Mutating a minibinder against an XRE family transcriptional regulator

The target was an XRE family transcriptional regulator from Actinomycetes.

Target sequence: MTDRSTPDAPGDDAPGDDADALADVALGARIREYRMMRRLSLRALGEAAQASPGFLSQLERGQANASIGMLRRIGAALGVTVADLFDQNGTPGPRVVRRADRPMLHTEPGSRKFLISQRPLGHLEVYAGEFEPGASTGDDAYTHGDSQEILLVLSGIMRVELAGRAHVLETGDSIEYRSSTPHRVVNDHHAPAEVLWIISPPTPD

Starting minibinder, 76 residues: HRRRRVSSKDLIAYLKRLLRKANKHKVGPLVSELRMLLRLAKQNNDDDDEDNEYLLRIVAAFERRLRRYLRRRRRR

Every structure here was computed rather than measured, as was every verdict on whether a mutation strengthened binding, weakened it or left it alone.

Step 1. R39Q+D51H replaced an arginine in the binder's second helix and an aspartate in its third. The parent sequence, meaning the best design so far, was the starting one, which had no reliable placement on the target and so no contacts to assign. The variant came out behind in the prediction and was dropped. Its placement was also uncertain, leaving the loss unexplained.

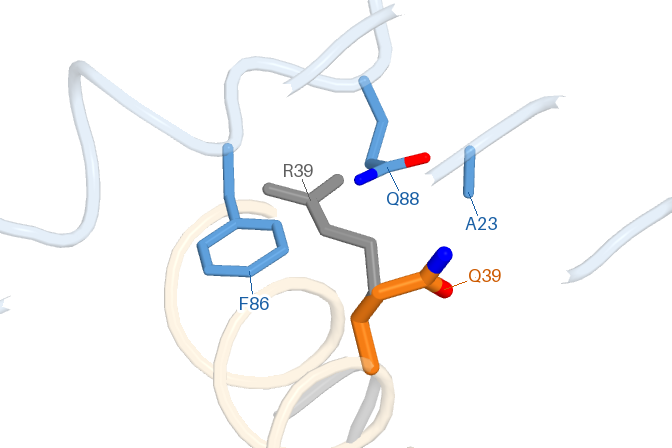
R39Q near target Ala23, Phe86 and Gln88, with the old binder laid onto the new pose, the old side chain gray, the new one orange and target residues blue. Only one of the repeated predictions is pictured each time, with dashes for its possible hydrogen bonds; only those that persist from model to model count as bonds in the text.

Step 2. R35K+D51E preserved both charges, at positions in helices 2 and 3 that had no known partners yet. The result was a poorer predicted binder, and the parent sequence stayed. No dependable structure emerged to show which mutation mattered.

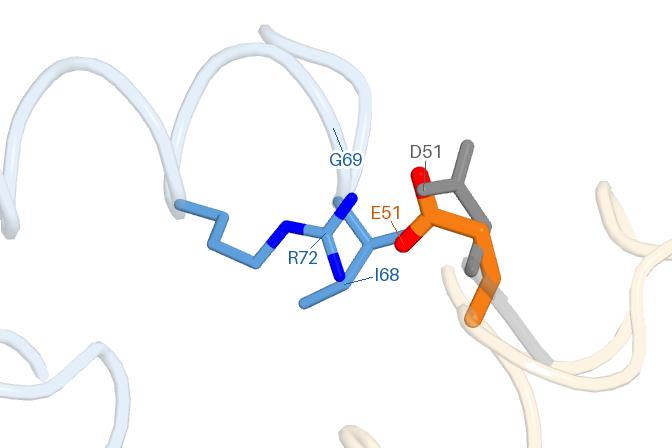
D51E beside target Ile68, Gly69 and Arg72.

Step 3. P29N+R72Q put polar amides in place of a helix 2 proline and a helix 3 arginine, neither with assignable contacts. Predicted binding was essentially unchanged, and the pair was not kept. Removing a proline can steady a helix, but this binder still found no clear position on the target.

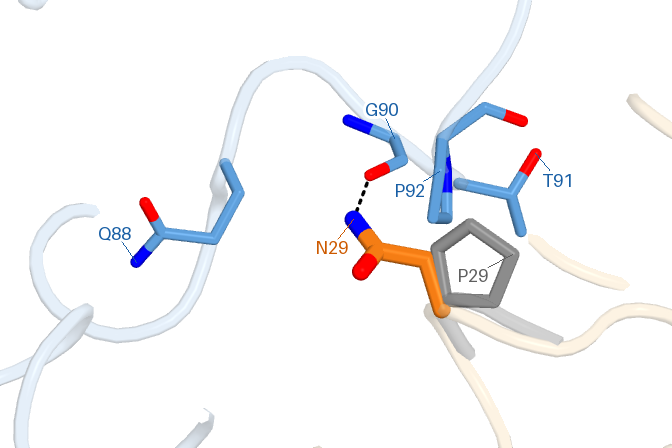
P29N near target Gln88, Gly90, Thr91 and Pro92, with the old binder superimposed on the new pose.

Step 4. L55V+F62Y shortened one hydrophobic side chain on helix 3 and added a hydroxyl to another, while their partners were still unknown. The pair was predicted to be damaging and was discarded. There were no trustworthy contacts to explain this, although valine generally suits a helix less well than leucine.

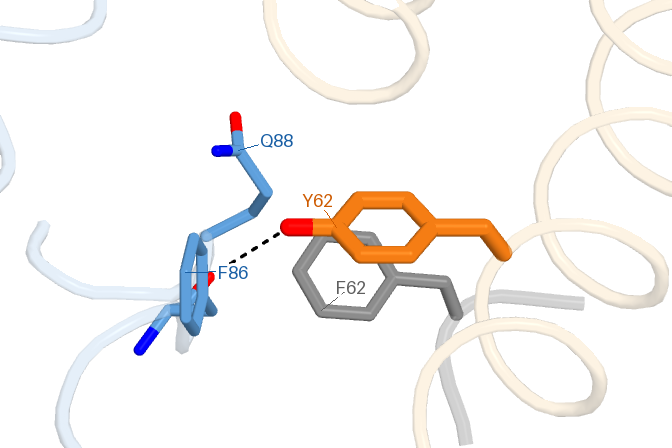
F62Y with target Phe86 and Gln88.

Step 5. M36L+D51E exchanged a flexible methionine in helix 2 for leucine and lengthened the acid in helix 3, again with no established contacts at stake. The mutations were predicted to be tolerated, without benefit, so the parent sequence remained. How the binder met the target was still unresolved.

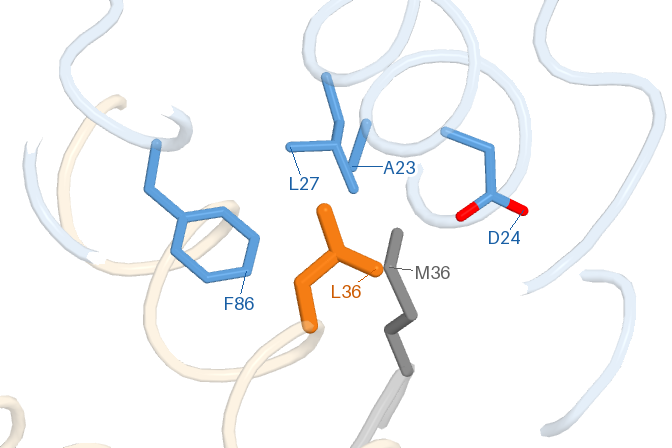
M36L among target Ala23, Asp24, Leu27 and Phe86.

Step 6. L37F+I58T enlarged a leucine in helix 2 and made an isoleucine in helix 3 smaller and more polar. Neither old residue had a defined partner. The variant came out about level in the prediction and was set aside. It did show contacts, however: binder Phe37 lay against target Ile68 and Phe86, and binder Thr58 against target Ala83, suggesting a hydrophobic patch that both helices could reach.

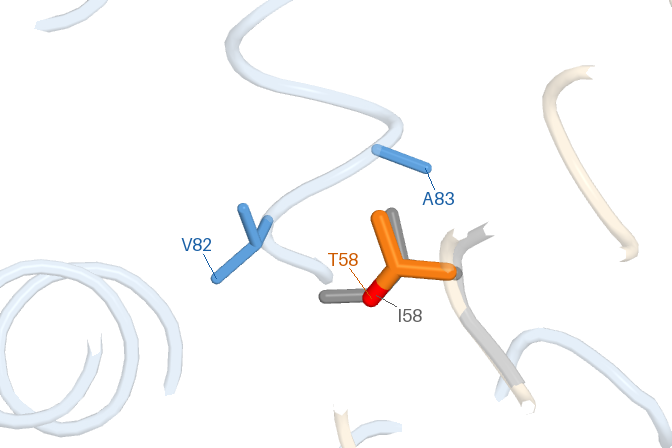
I58T beside target Val82 and Ala83, with the old binder laid onto the new pose.

Step 7. K42R+A61L swapped one basic residue for another in helix 2 and enlarged an alanine in helix 3, both previously without assignable contacts. This variant was predicted to bind more tightly and became the parent sequence. Binder Arg42 had no consistent partner, and binder Leu61 only grazed target Ala83. The complex now had a credible arrangement, but those contacts hardly explained the gain, and neither mutation could be credited alone.

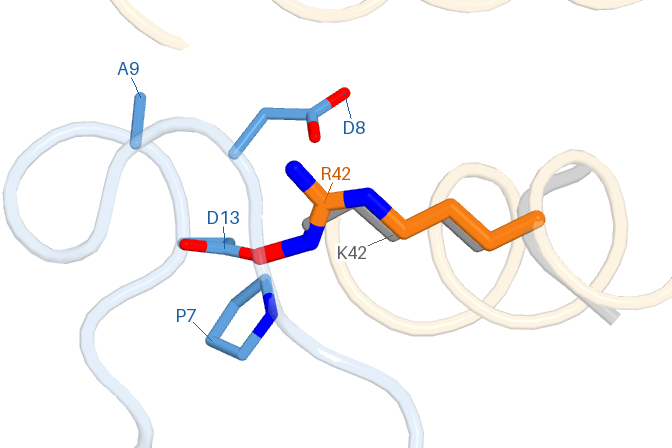
K42R near target Pro7, Asp8, Ala9 and Asp13, with the old binder overlaid on the new pose.

Step 8. R42Y+D51R made the unengaged binder Arg42 aromatic and reversed the charge of binder Asp51, which had rested on target Ile68 and formed a salt bridge with target Arg72. Predicted binding weakened, and the pair was rejected. The binder no longer had a reliable placement. Plausibly the new Arg51 repelled the target's arginine, though the tyrosine may have contributed.

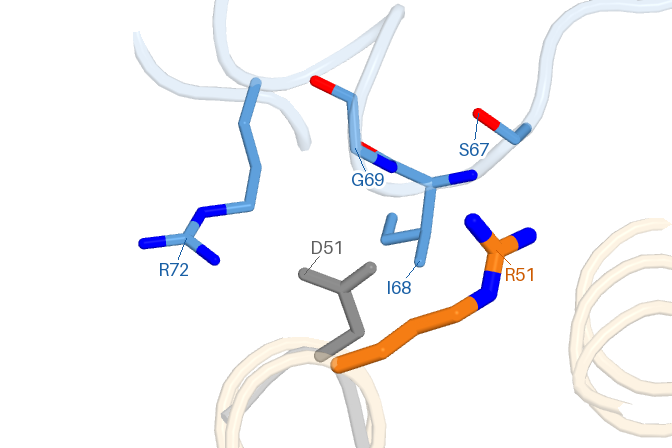
D51R near target Ser67, Ile68, Gly69 and Arg72, with the variant laid onto the earlier design's pose.

Step 9. R20Q+R72Q neutralized two binder arginines, in helices 1 and 3, that made no lasting contact with the target. The prediction was about the same, and the parent sequence was retained. The glutamines were equally unengaged, which probably explained the indifference, although the binder shifted and its Met36 met target Asp24.

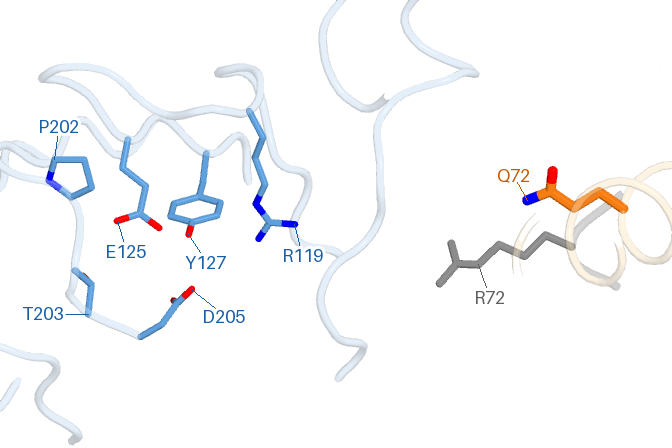
Binder mutation R72Q with target Arg119, Glu125, Tyr127 and Asp205.

Step 10. G28R+E33R introduced two arginines into helix 2. Binder Gly28 had no regular partner, while binder Glu33 had hydrogen-bonded to the backbone of target Gln88. The variant came out ahead in the prediction and was carried forward. Its Arg28 stayed free, but its Arg33 lay against target Phe86 and hydrogen-bonded to that residue's backbone. The binder also moved, bringing its Leu40 onto target Ile68. Shedding a negative charge near an aspartate-rich surface may have helped, as may replacing a glycine within a helix.

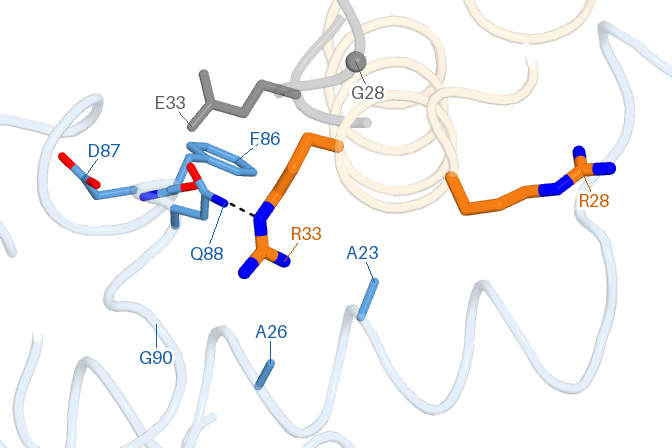
G28R+E33R near target Ala23, Ala26, Phe86, Asp87 and Gln88.

Step 11. R17Y+R35Y put tyrosines at binder Arg17, uninvolved on helix 1, and binder Arg35, which had brushed target Gly16, Ala19 and Asp20 from helix 2. This made a poorer predicted binder, which was not kept. In a shifted complex, binder Tyr35 leaned on target Ala14 and Pro15, and binder Arg33 reached target Gln88. The added packing perhaps failed to repay the loss of positive charge near an acidic stretch.

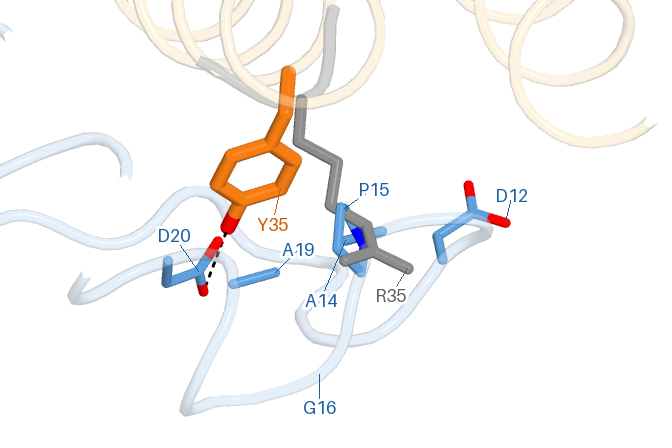
R35Y among target Asp12, Ala14, Pro15, Gly16, Ala19 and Asp20.

Step 12. R42K+Q43L altered neighbors in helix 2. By now binder Arg42 formed a salt bridge with target Asp13, and binder Gln43 lightly touched target Ala66 and Ser67. The pair was predicted to be damaging, so the parent sequence stood. No convincing arrangement survived. Lysine may have been an inadequate substitute for arginine's broad, hydrogen-bonding tip, or leucine may have suited that edge poorly.

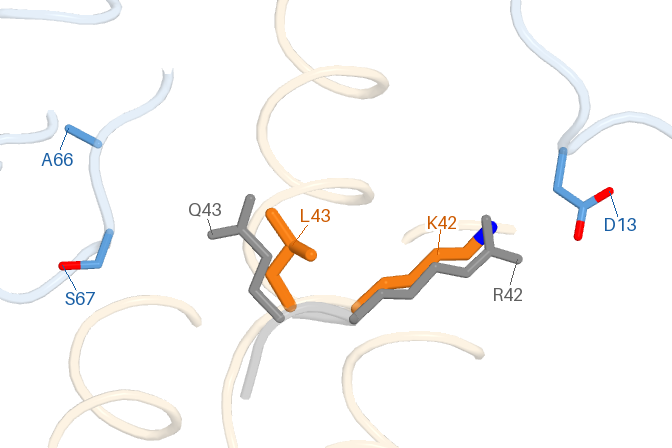
R42K+Q43L with target Asp13, Ala66 and Ser67.

Step 13. R33A+M36L changed two helix 2 residues that shared target Phe86. Binder Arg33 had both packed against it and bonded to its backbone, while binder Met36 also touched target Ala23 and Leu27. The variant was predicted to bind far more tightly and became the parent sequence. Its Ala33 only skimmed Phe86, and its Leu36 kept the methionine's partners. The binder resettled, bringing its Ser32, Arg35 and Phe62 against target Ala23, Ala19 and Ala83, respectively. A small residue at 33 may have let the helices seat more closely. M36L had brought no gain in step 5, but with a different companion and parent sequence, so its share remained uncertain.

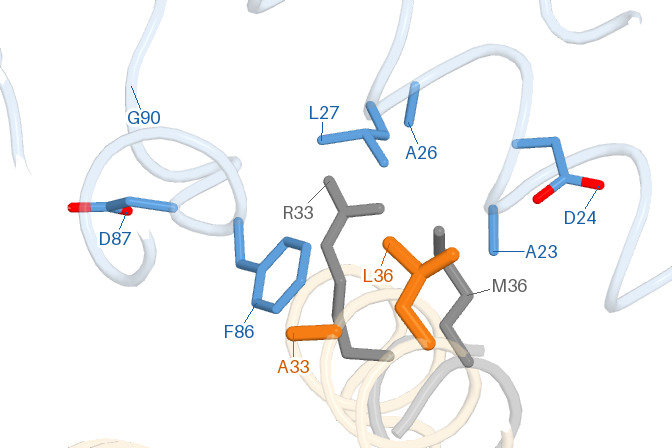
R33A+M36L among target Ala23, Asp24, Leu27, Phe86 and Asp87.

Step 14. L37P+R39Y replaced two more helix 2 residues. Binder Leu37 had rested on target Phe86, and binder Arg39 had made a salt bridge with target Asp24 and a hydrogen bond with target Asn65. The variant fell far behind in the prediction and was discarded. It could no longer be placed with confidence. Proline probably disrupted the helix, and tyrosine could not reproduce the salt bridge; either might have been enough.

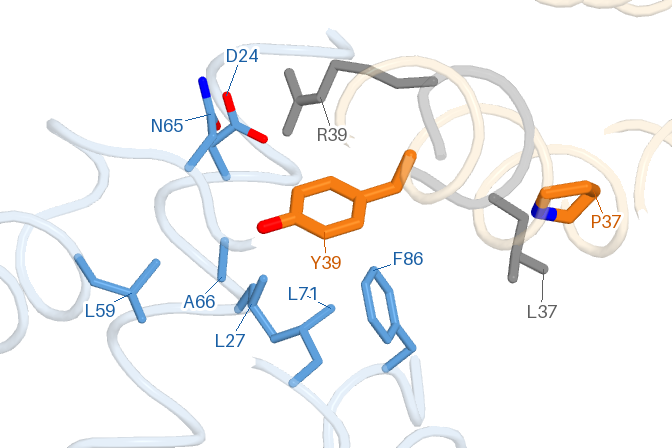
L37P+R39Y with target Asp24, Leu27, Asn65, Leu71 and Phe86.

Step 15. S32V+L37V installed valines in helix 2, where binder Ser32 had touched target Ala23 and binder Leu37 had touched target Phe86. The pair was predicted to be advantageous and was adopted. Binder Val32 reached both Ala23 and Gln88 of the target, while binder Val37 held on to Phe86. Binder Ala33 and Phe62 gained packing against target Phe86 and Asp87, respectively, and binder Leu40 left target Ser67. More nonpolar surface at 32 and less bulk at 37 may together have improved the fit.

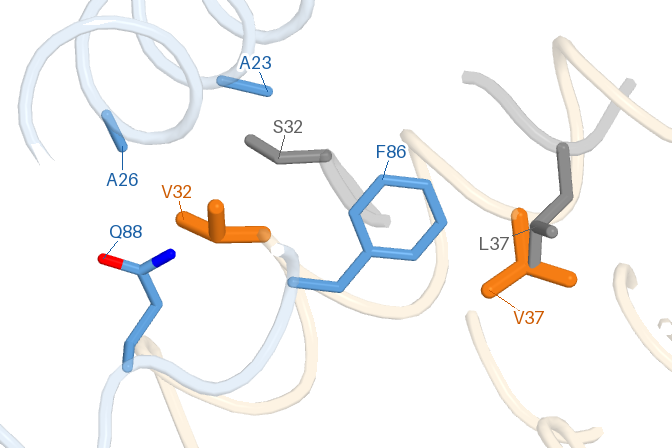
S32V+L37V beside target Ala23, Ala26, Phe86 and Gln88.

Step 16. E50V+F62Y altered helix 3, where binder Glu50 had formed a salt bridge with target Arg72 and binder Phe62 had covered target Ala83, Phe86 and Asp87. This was a much poorer predicted binder, and it was rejected. Its Val50 found no stable partner, while its Tyr62 kept only Phe86, adding a hydrogen bond to that backbone. The binder shifted and made some new contacts, but its Val32, Ala33 and Leu40 lost their packing on target Gln88, Phe86 and Ile68, respectively. The missing salt bridge and a hydroxyl in a nonpolar patch were both plausible causes. F62Y had also featured in the loss at step 4, but was never tested alone.

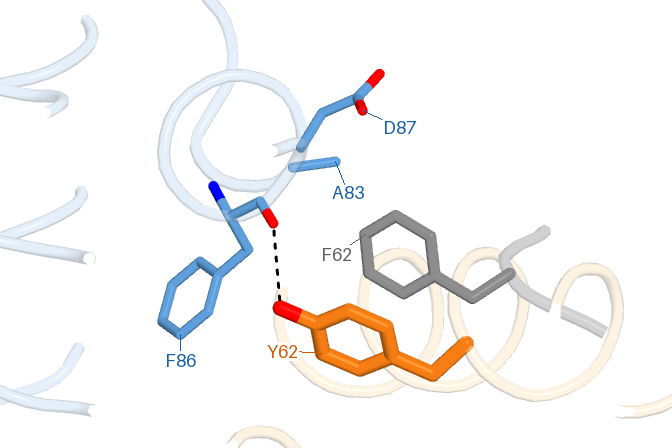
F62Y against target Ala83, Phe86 and Asp87.

The best design overall came from step 15 and carried G28R+S32V+E33A+M36L+L37V+K42R+A61L relative to the start. It was a far better predicted binder than the starting sequence, with a confidently modelled interface.

Final sequence: HRRRRVSSKDLIAYLKRLLRKANKHKVRPLVVALRLVLRLARQNNDDDDEDNEYLLRIVALFERRLRRYLRRRRRR

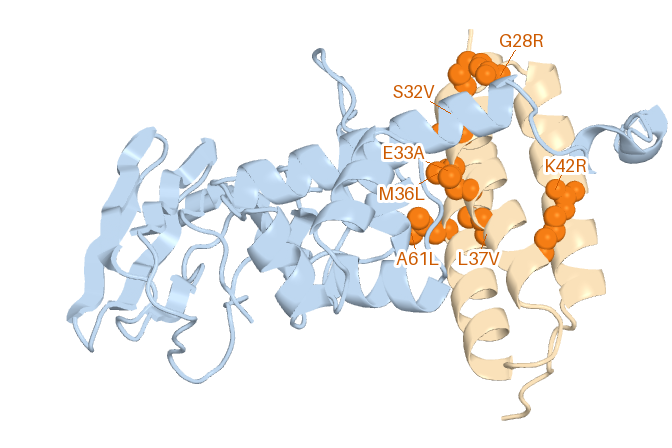
The whole final complex, with the target pale blue, the binder pale orange and side chains that differ from the start as orange spheres.

The predictions favored a hydrophobic face built from two binder helices. On helix 2, aliphatic Val32, Leu36, Val37 and Leu40, with a small Ala33, covered target Ala23, Leu27, Ile68, Leu71 and especially Phe86. On helix 3, the bulky Tyr54, Leu55, Ile58 and Phe62 covered target Ile68, Val82, Ala83 and Phe86.

Around that face, they favored complementary charges. Binder Lys16 and Arg42 paired with target Asp13, and binder Arg35, Arg39, Arg65 and Arg72 with target Asp20, Asp24, Asp87 and Asp101, respectively. The target's own Arg72 called for an acid, supplied by binder Glu50.

Because mutations came in pairs, the cautions were inferences. On the binder, the predictions favored avoiding proline at 37, tyrosine at 62 or in place of the arginines at 35, 39 and 42, and loss of the acids at 50 and 51. Above all, they favored compact nonpolar side chains on helix 2 around target Phe86, with the surrounding salt bridges intact.